Q: The target is nicotinamide-nucleotide amidohydrolase PncC from Bacillota, with this sequence: MHQESICNTNVKEEVLNEAVGALLIERDMNVSLAESCTGGQVMKCLSDVPGSSRYLAGGVVSYSNDLKINLLGVPREIIEQYGAVSEQTARLMAEGVKKITGTSLGVGITGIAGPDGGTEQKPIGLVYIALSGEDKTICQRNVFRGQRSEVRSSATNKALEMLWRYLLDVDNVNCENS
The starting minibinder is: SKEEKDYFLSELLKQYERLKKKYKKKLKKVKEAYEEASDSSDSDEVVKEFIKIRMRFKKRMLRLMRIILKLLRQ

Co-folded model of the target and the binder:
Amino acid sequence: MHQESICNTNVKEEVLNEAVGALLIERDMNVSLAESCTGGQVMKCLSDVPGSSRYLAGGVVSYSNDLKINLLGVPREIIEQYGAVSEQTARLMAEGVKKITGTSLGVGITGIAGPDGGTEQKPIGLVYIALSGEDKTICQRNVFRGQRSEVRSSATNKALEMLWRYLLDVDNVNCENS
Amino acid sequence: SKEEKDYFLSELLKQYERLKKKYKKKLKKVKEAYEEASDSSDSDEVVKEFIKIRMRFKKRMLRLMRIILKLLRQ
Repeated sequence: MHQESICNTNVKEEVLNEAVGALLIERDMNVSLAESCTGGQVMKCLSDVPGSSRYLAGGVVSYSNDLKINLLGVPREIIEQYGAVSEQTARLMAEGVKKITGTSLGVGITGIAGPDGGTEQKPIGLVYIALSGEDKTICQRNVFRGQRSEVRSSATNKALEMLWRYLLDVDNVNCENS
Repeated sequence: SKEEKDYFLSELLKQYERLKKKYKKKLKKVKEAYEEASDSSDSDEVVKEFIKIRMRFKKRMLRLMRIILKLLRQ
């Protein structure tokens, strides 16, 4: 039996991706993403909305530190001092992808989805999510519960929520395009 | 007359700005409600309420813009 009509879906993701897209259009803004532990899941969720190419510029899946350094411009010294999973790295990933793509917003996500890679100081489920806007970059430290797939989905939901909450505060409203 | 057209346009533009201002206030209340939500079910309901508010605003704004555009074409 197919479960297409059963309520096992990630209802929040489907609602949030539509809501984020609507606000991006209203604000005449676009977004790019630098994802590590989420593996492109946030970009995929945003792209699920028909017409998303209007506001989704794309992004980078940067599993390696070399990609964070060479493509996103994260200074090697920051990764050496704070680690690839850190507030500092997440902020620079968001700012870097925004800069190289020329978008209004950039999202940076780095963390430890598991089942391996955690330490006492940086446990499995630790995910930093940064959003670089017009004037500021905000970053949230999260420790999500569950297995690898649940950590990745929770981080995806949080990234979409951060985008939605940020966009609610943006003053410009353009309603002609929706 | 031209004076009547200019008066109606001015009033419609004022209505346009009032509608935008009311919408912005409702969005701020949505954000506050989301921050106060205690679980994922409450959070989902707040996002669904946002969608309803946006749909109502878009319908009213589109109707108003159609009236303004008709007036400008004359």

A: All structures and outcomes here are computed predictions, with no lab measurement behind them.

Q: If E36K, S43E and R54N go into the binder, is the predicted complex more or less stable?

A: Less stable. Position 36 is in the binder's first helix, 43 and 54 in its second. Neither version can be placed reliably on the target, so contacts offer no explanation. The start remains the working design.

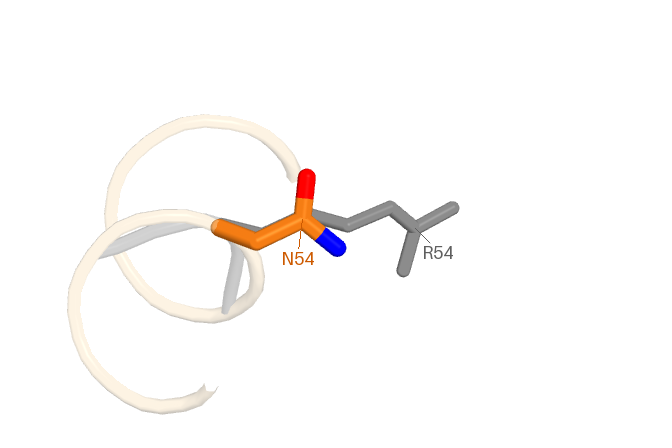
R54N, with the old binder laid onto the new pose and no target residue near enough to draw; close-ups show old side chains gray, new ones orange and target residues blue. Dashes in these pictures mark polar contacts in a single prediction; the text counts only contacts that most of the models share.

Q: Do E17A, R54N and K58M favour predicted binding or disfavour it?

A: They disfavour it. Three charges leave the binder, one from the first helix and two from the second, but its placement stays uncertain. They are dropped.

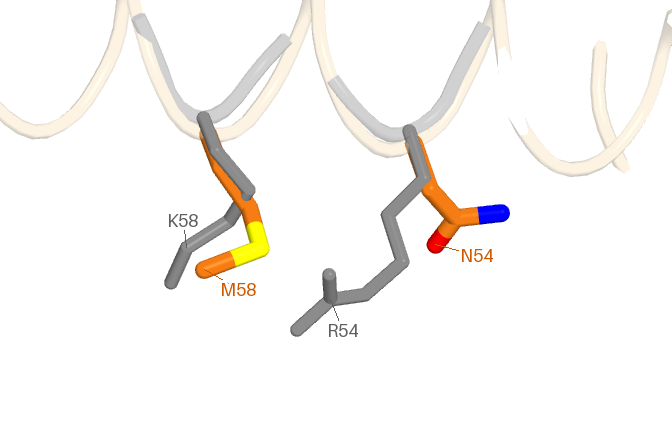
R54N and K58M, with the old binder laid onto the new pose and no target residue nearby.

Q: True or false: L27M is expected to cost the binder some binding.

A: True, predicted binding falls. Methionine is more flexible than this first-helix leucine, but without a dependable pose the cause is unclear. The binder keeps Leu27.

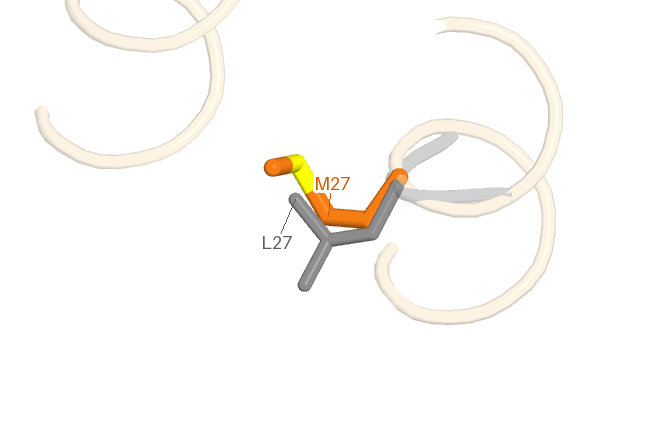
L27M, with the old binder laid onto the new pose and no target residue nearby.

Q: Should I expect K24M, R54H, K58L and M61L to leave binding intact, or change it?

A: Change it, for the worse, in the prediction. The binder loses positive charge from both helices and still finds no definite site. All four are discarded.

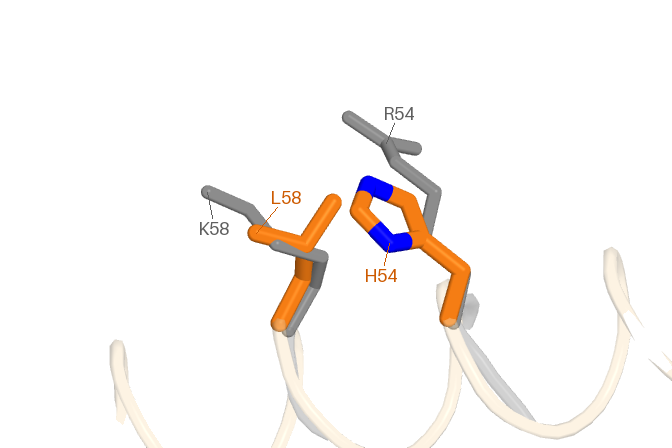
R54H and K58L, with the old binder laid onto the new pose and no target residue nearby.

Q: With R54K alone, is the modelled complex more or less stable?

A: Less stable. Lysine preserves the charge with fewer hydrogen-bond donors, though no trustworthy contacts show whether that matters. The binder keeps Arg54.

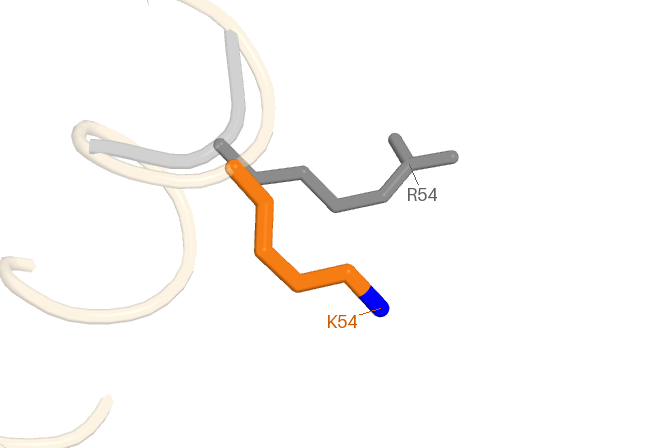
R54K, with the old binder laid onto the new pose and no target residue nearby.

Q: Do E35W, I51W and F57M favour computed binding or disfavour it?

A: They disfavour it. Each binder helix gains a bulky tryptophan and the second loses a phenylalanine, yet the pose remains unresolved. None is kept.

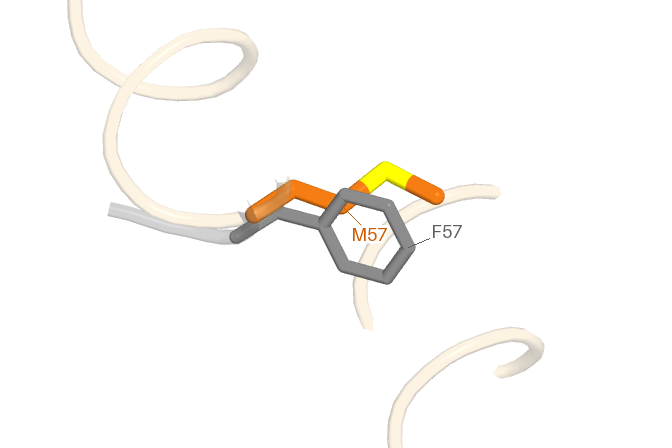
F57M, with the old binder laid onto the new pose and no target residue nearby.

Q: True or false: E35D, V47H and F50W are predicted to cost binding.

A: True. A first-helix acid shortens and two second-helix side chains grow, with no reliable interface to explain the loss. The start is still the working design.

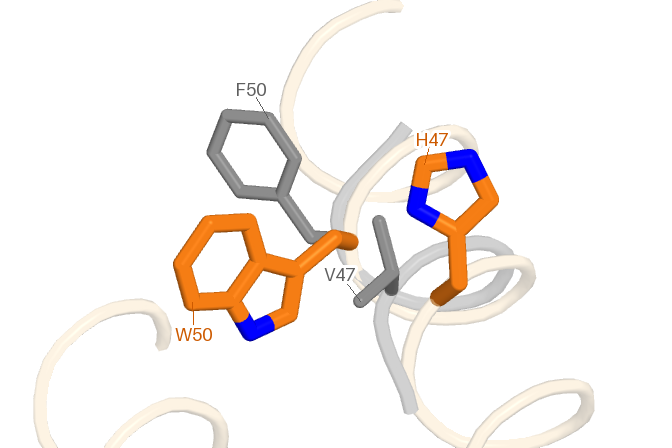
F50W and V47H, with the old binder laid onto the new pose and no target residue nearby.

Q: Should D6N, E35D and I51L leave predicted binding intact, or change it?

A: Change it, for the better, and a definite pose appears. The binder's Asp35 forms a salt bridge with the target's Arg165, and its Leu51 rests against the target's Glu18 and Ala19. Binder Asn6 makes no lasting contact. Charge pairing and a close fit plausibly help, but no replacement can be credited alone, and E35D also appeared in the previous design. This becomes the working design.

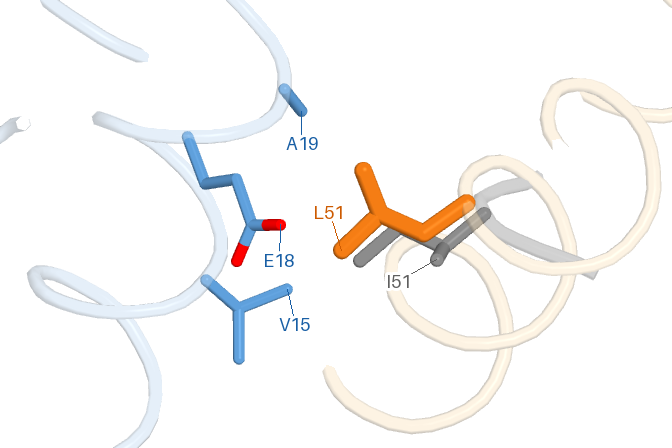
I51L beside the target's Val15, Glu18 and Ala19.

Q: If D35A, K48L and L51F go in, is the predicted complex more or less stable?

A: Far less stable, and the pose becomes uncertain again. Alanine cannot keep the bridge to the target's Arg165. The binder's Lys48 lay against target Val15, and its Leu51 against target Glu18 and Ala19, where a rigid ring may fit poorly. Any of these could be responsible, and all are dropped.

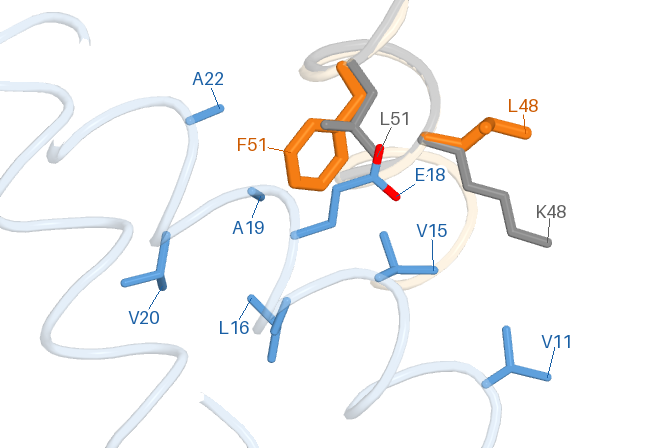
L51F and K48L laid onto the earlier pose, near target residues including Val15, Glu18 and Ala19.

Q: Does F57Q favour modelled binding or disfavour it?

A: It strongly disfavours it, leaving no dependable pose. The binder's Phe57 only grazed the target's Cys175, too little to explain this. Perhaps the ring supports the binder's own fold, which polar glutamine would do less well. Phenylalanine stays.

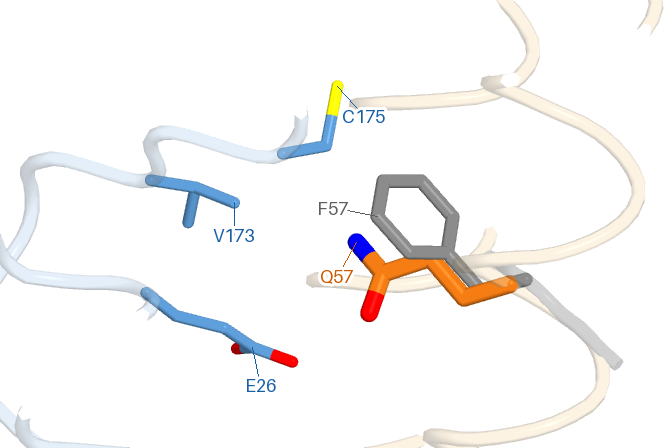
F57Q laid onto the earlier pose, near the target's Glu26, Val173 and Cys175.

Q: True or false: D44V, L62R and L72R are expected to cost binding.

A: False; predicted binding rises greatly. The binder's Asp44 lay against target Lys12, and Val44 adds target Val15, a natural partner for a nonpolar side chain. Neither binder leucine had a lasting target contact; Arg62 now brushes target Ser178, while Arg72 stays clear. The valine is a plausible contributor, though untested alone. All three join the working design.

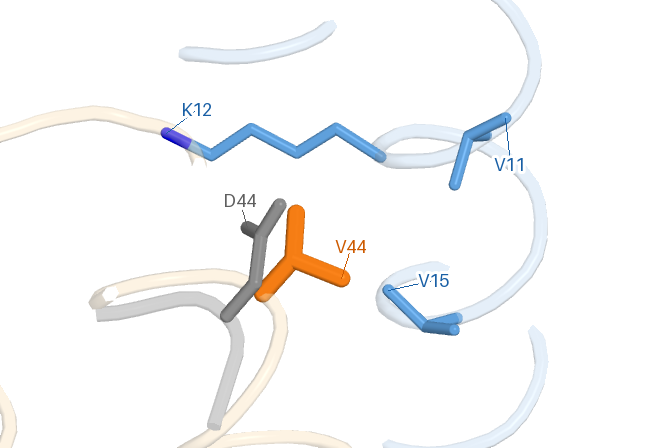
D44V beside the target's Val11, Lys12 and Val15.

Q: Should I expect Y16N, S43D, V47W and F57W to leave binding intact, or change it?

A: Change it, much for the worse, with no reliable pose predicted. The binder's Val47 nestled against the target's Val15, Leu16 and Trp164, where tryptophan may be too large. Binder Tyr16 and Phe57 both met target Cys175, and binder Ser43 skimmed target Lys12. The blame cannot be divided, and none is kept.

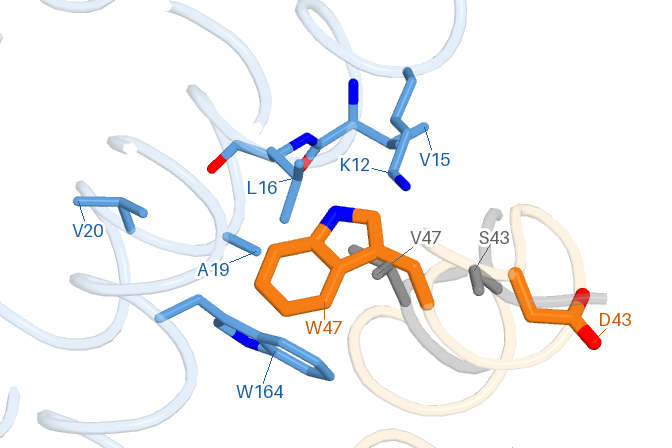
V47W and S43D laid onto the earlier pose, near target residues including Lys12, Val15, Leu16 and Trp164.

Q: With Y16F alone, is the computed complex more or less stable?

A: About equally stable. Binder position 16 loses its contact with target Cys175, and binder Lys58 leaves target Ser178. Those contacts and the tyrosine hydroxyl seem dispensable. The working design is unchanged.

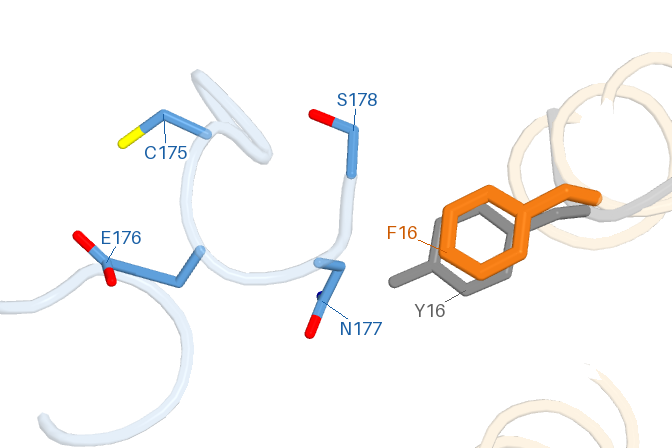
Y16F near the target's Cys175, Glu176, Asn177 and Ser178.

Q: Do S38E, D39L, R54K and F57N favour predicted binding or disfavour it?

A: They disfavour it. In the binder's loop, previously clear of the target, Glu38 pairs with target Lys158 but approaches the like-charged Glu161; Leu39 makes no lasting contact. Binder Lys54 keeps arginine's salt bridge to target Glu26 but loses its hydrogen bond to the backbone of target Ala22. Binder Asn57 gives up the packing on target Cys175. Repulsion and lost packing may contribute, and all four are dropped.

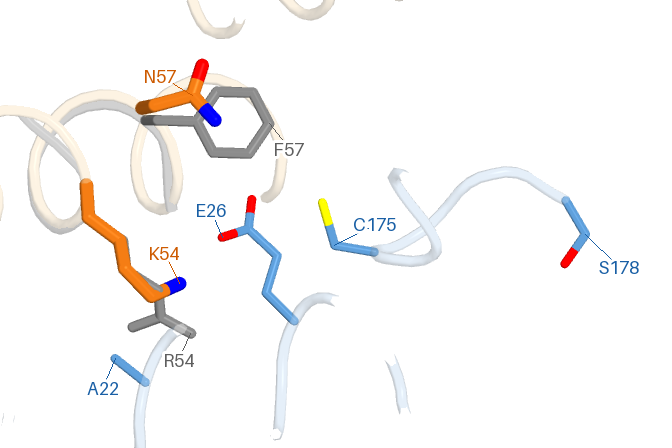
R54K and F57N near the target's Ala22, Glu26, Cys175 and Ser178.

Q: True or false: K20M, L27I and K58E cost the binder some modelled binding.

A: True. Binder position 20 shifts from target Cys175 to Val173, position 27 stays on target Leu168, and position 58 leaves target Ser178. The binder's Tyr23 and Lys24 lose contacts too. An acid at 58 may be unwelcome near the target's Glu26, though that is an inference. The working design stands.

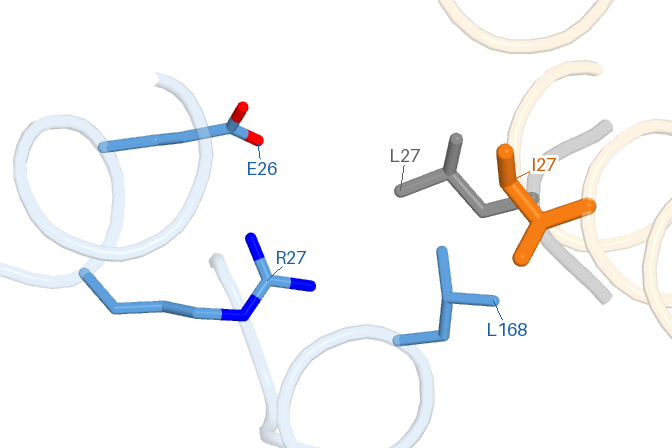
L27I near the target's Glu26, Arg27 and Leu168.

Q: Should Y16F, K31A, S43E and K58M leave predicted binding intact, or change it?

A: Change it, for the better. The binder's Met58 lies against the target's Glu26, Val173 and Cys175, where lysine met only Ser178. Binder Glu43 turns a glancing contact with target Lys12 into a salt bridge. Binder Ala31 sacrifices a bridge to target Asp169 but removes a positive charge beside target Arg165. Binder Phe16, neutral earlier, here stays on target Cys175, which binder Arg62 and Met65 now reach as Phe57 leaves it. Better packing and charge matching probably share the credit, and all four are carried forward.

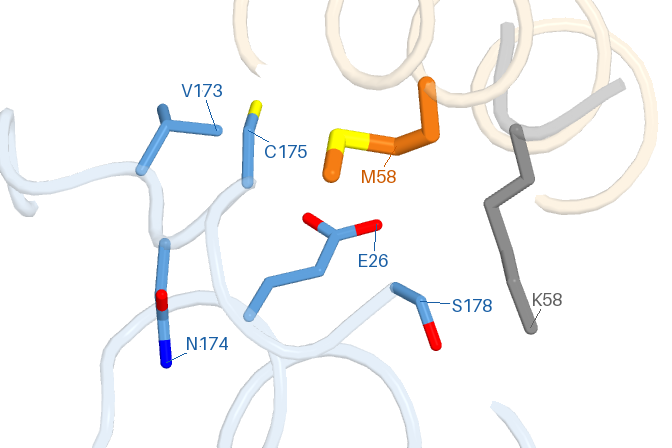
K58M near target residues including Glu26, Val173 and Cys175.

Q: If R54N now goes in alone, is the predicted complex more or less stable?

A: More stable. The binder's Arg54 lay against target Ala22 and formed a salt bridge with target Glu26; Asn54 hydrogen-bonds to Glu26 instead. Binder Tyr23 switches its hydrogen bond from Glu26 to target Arg27. The shorter side chain may allow that rearrangement, but the benefit seems to depend on context, since R54N was in two poorer designs that lacked a settled pose. It is kept.

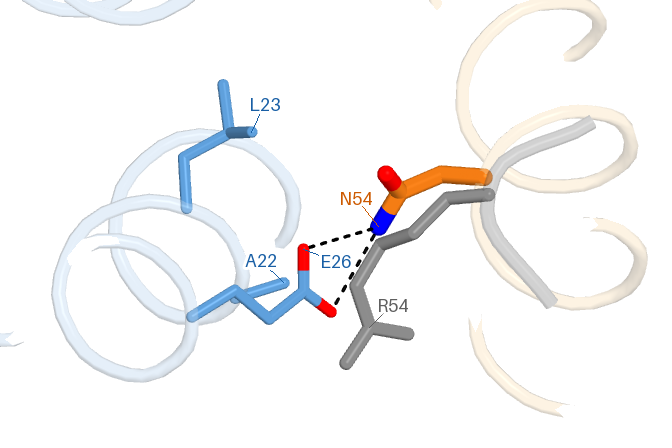
R54N beside the target's Ala22, Leu23 and Glu26.

Q: Which design comes out best?

A: This last one, predicted to bind far better than the start, with a confidently modelled interface: SKEEKNYFLSELLKQFERLKKKYKKKLKKVAEAYDEASDSSDEVEVVKEFLKINMRFMKRMRRLMRIILKLRRQ

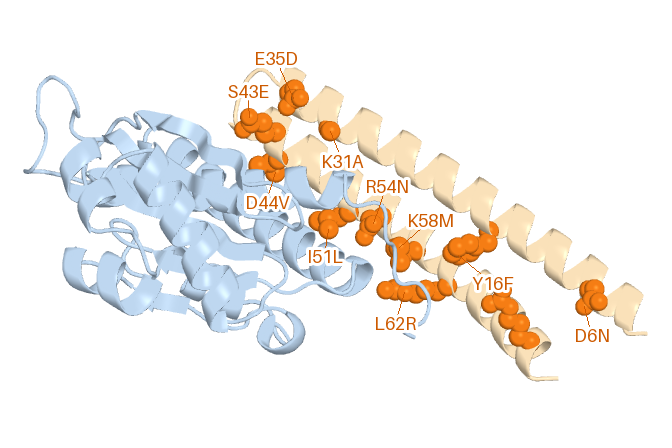
The final complex, with the target pale blue, the binder pale orange and side chains that differ from the start as orange spheres.

Q: What does this target want from a binder?

A: The predictions favour a nonpolar core with polar partners around it. The binder's Leu27, Val30, Val44, Val47, Phe50 and Leu51 cover a helical patch that includes the target's Val11, Val15, Leu16, Ala19, Leu23, Trp164 and Leu168. Binder Phe16 and methionines 58, 61 and 65 meet the target's tail from Val173 to Glu176.

Around these, the predictions favour binder acids at 35 and 43, facing target Arg165 and Lys12, and a short neutral amide at 54, facing target Glu26. Binder Tyr23 hydrogen-bonds to target Arg27, and binder Tyr34 to target Lys12 and Glu161.

They argue against a polar residue at binder position 57. More tentatively, since these came in groups, they discourage larger rings at binder positions 47 and 51, losing the acid at 35, and adding one at 38 or 58.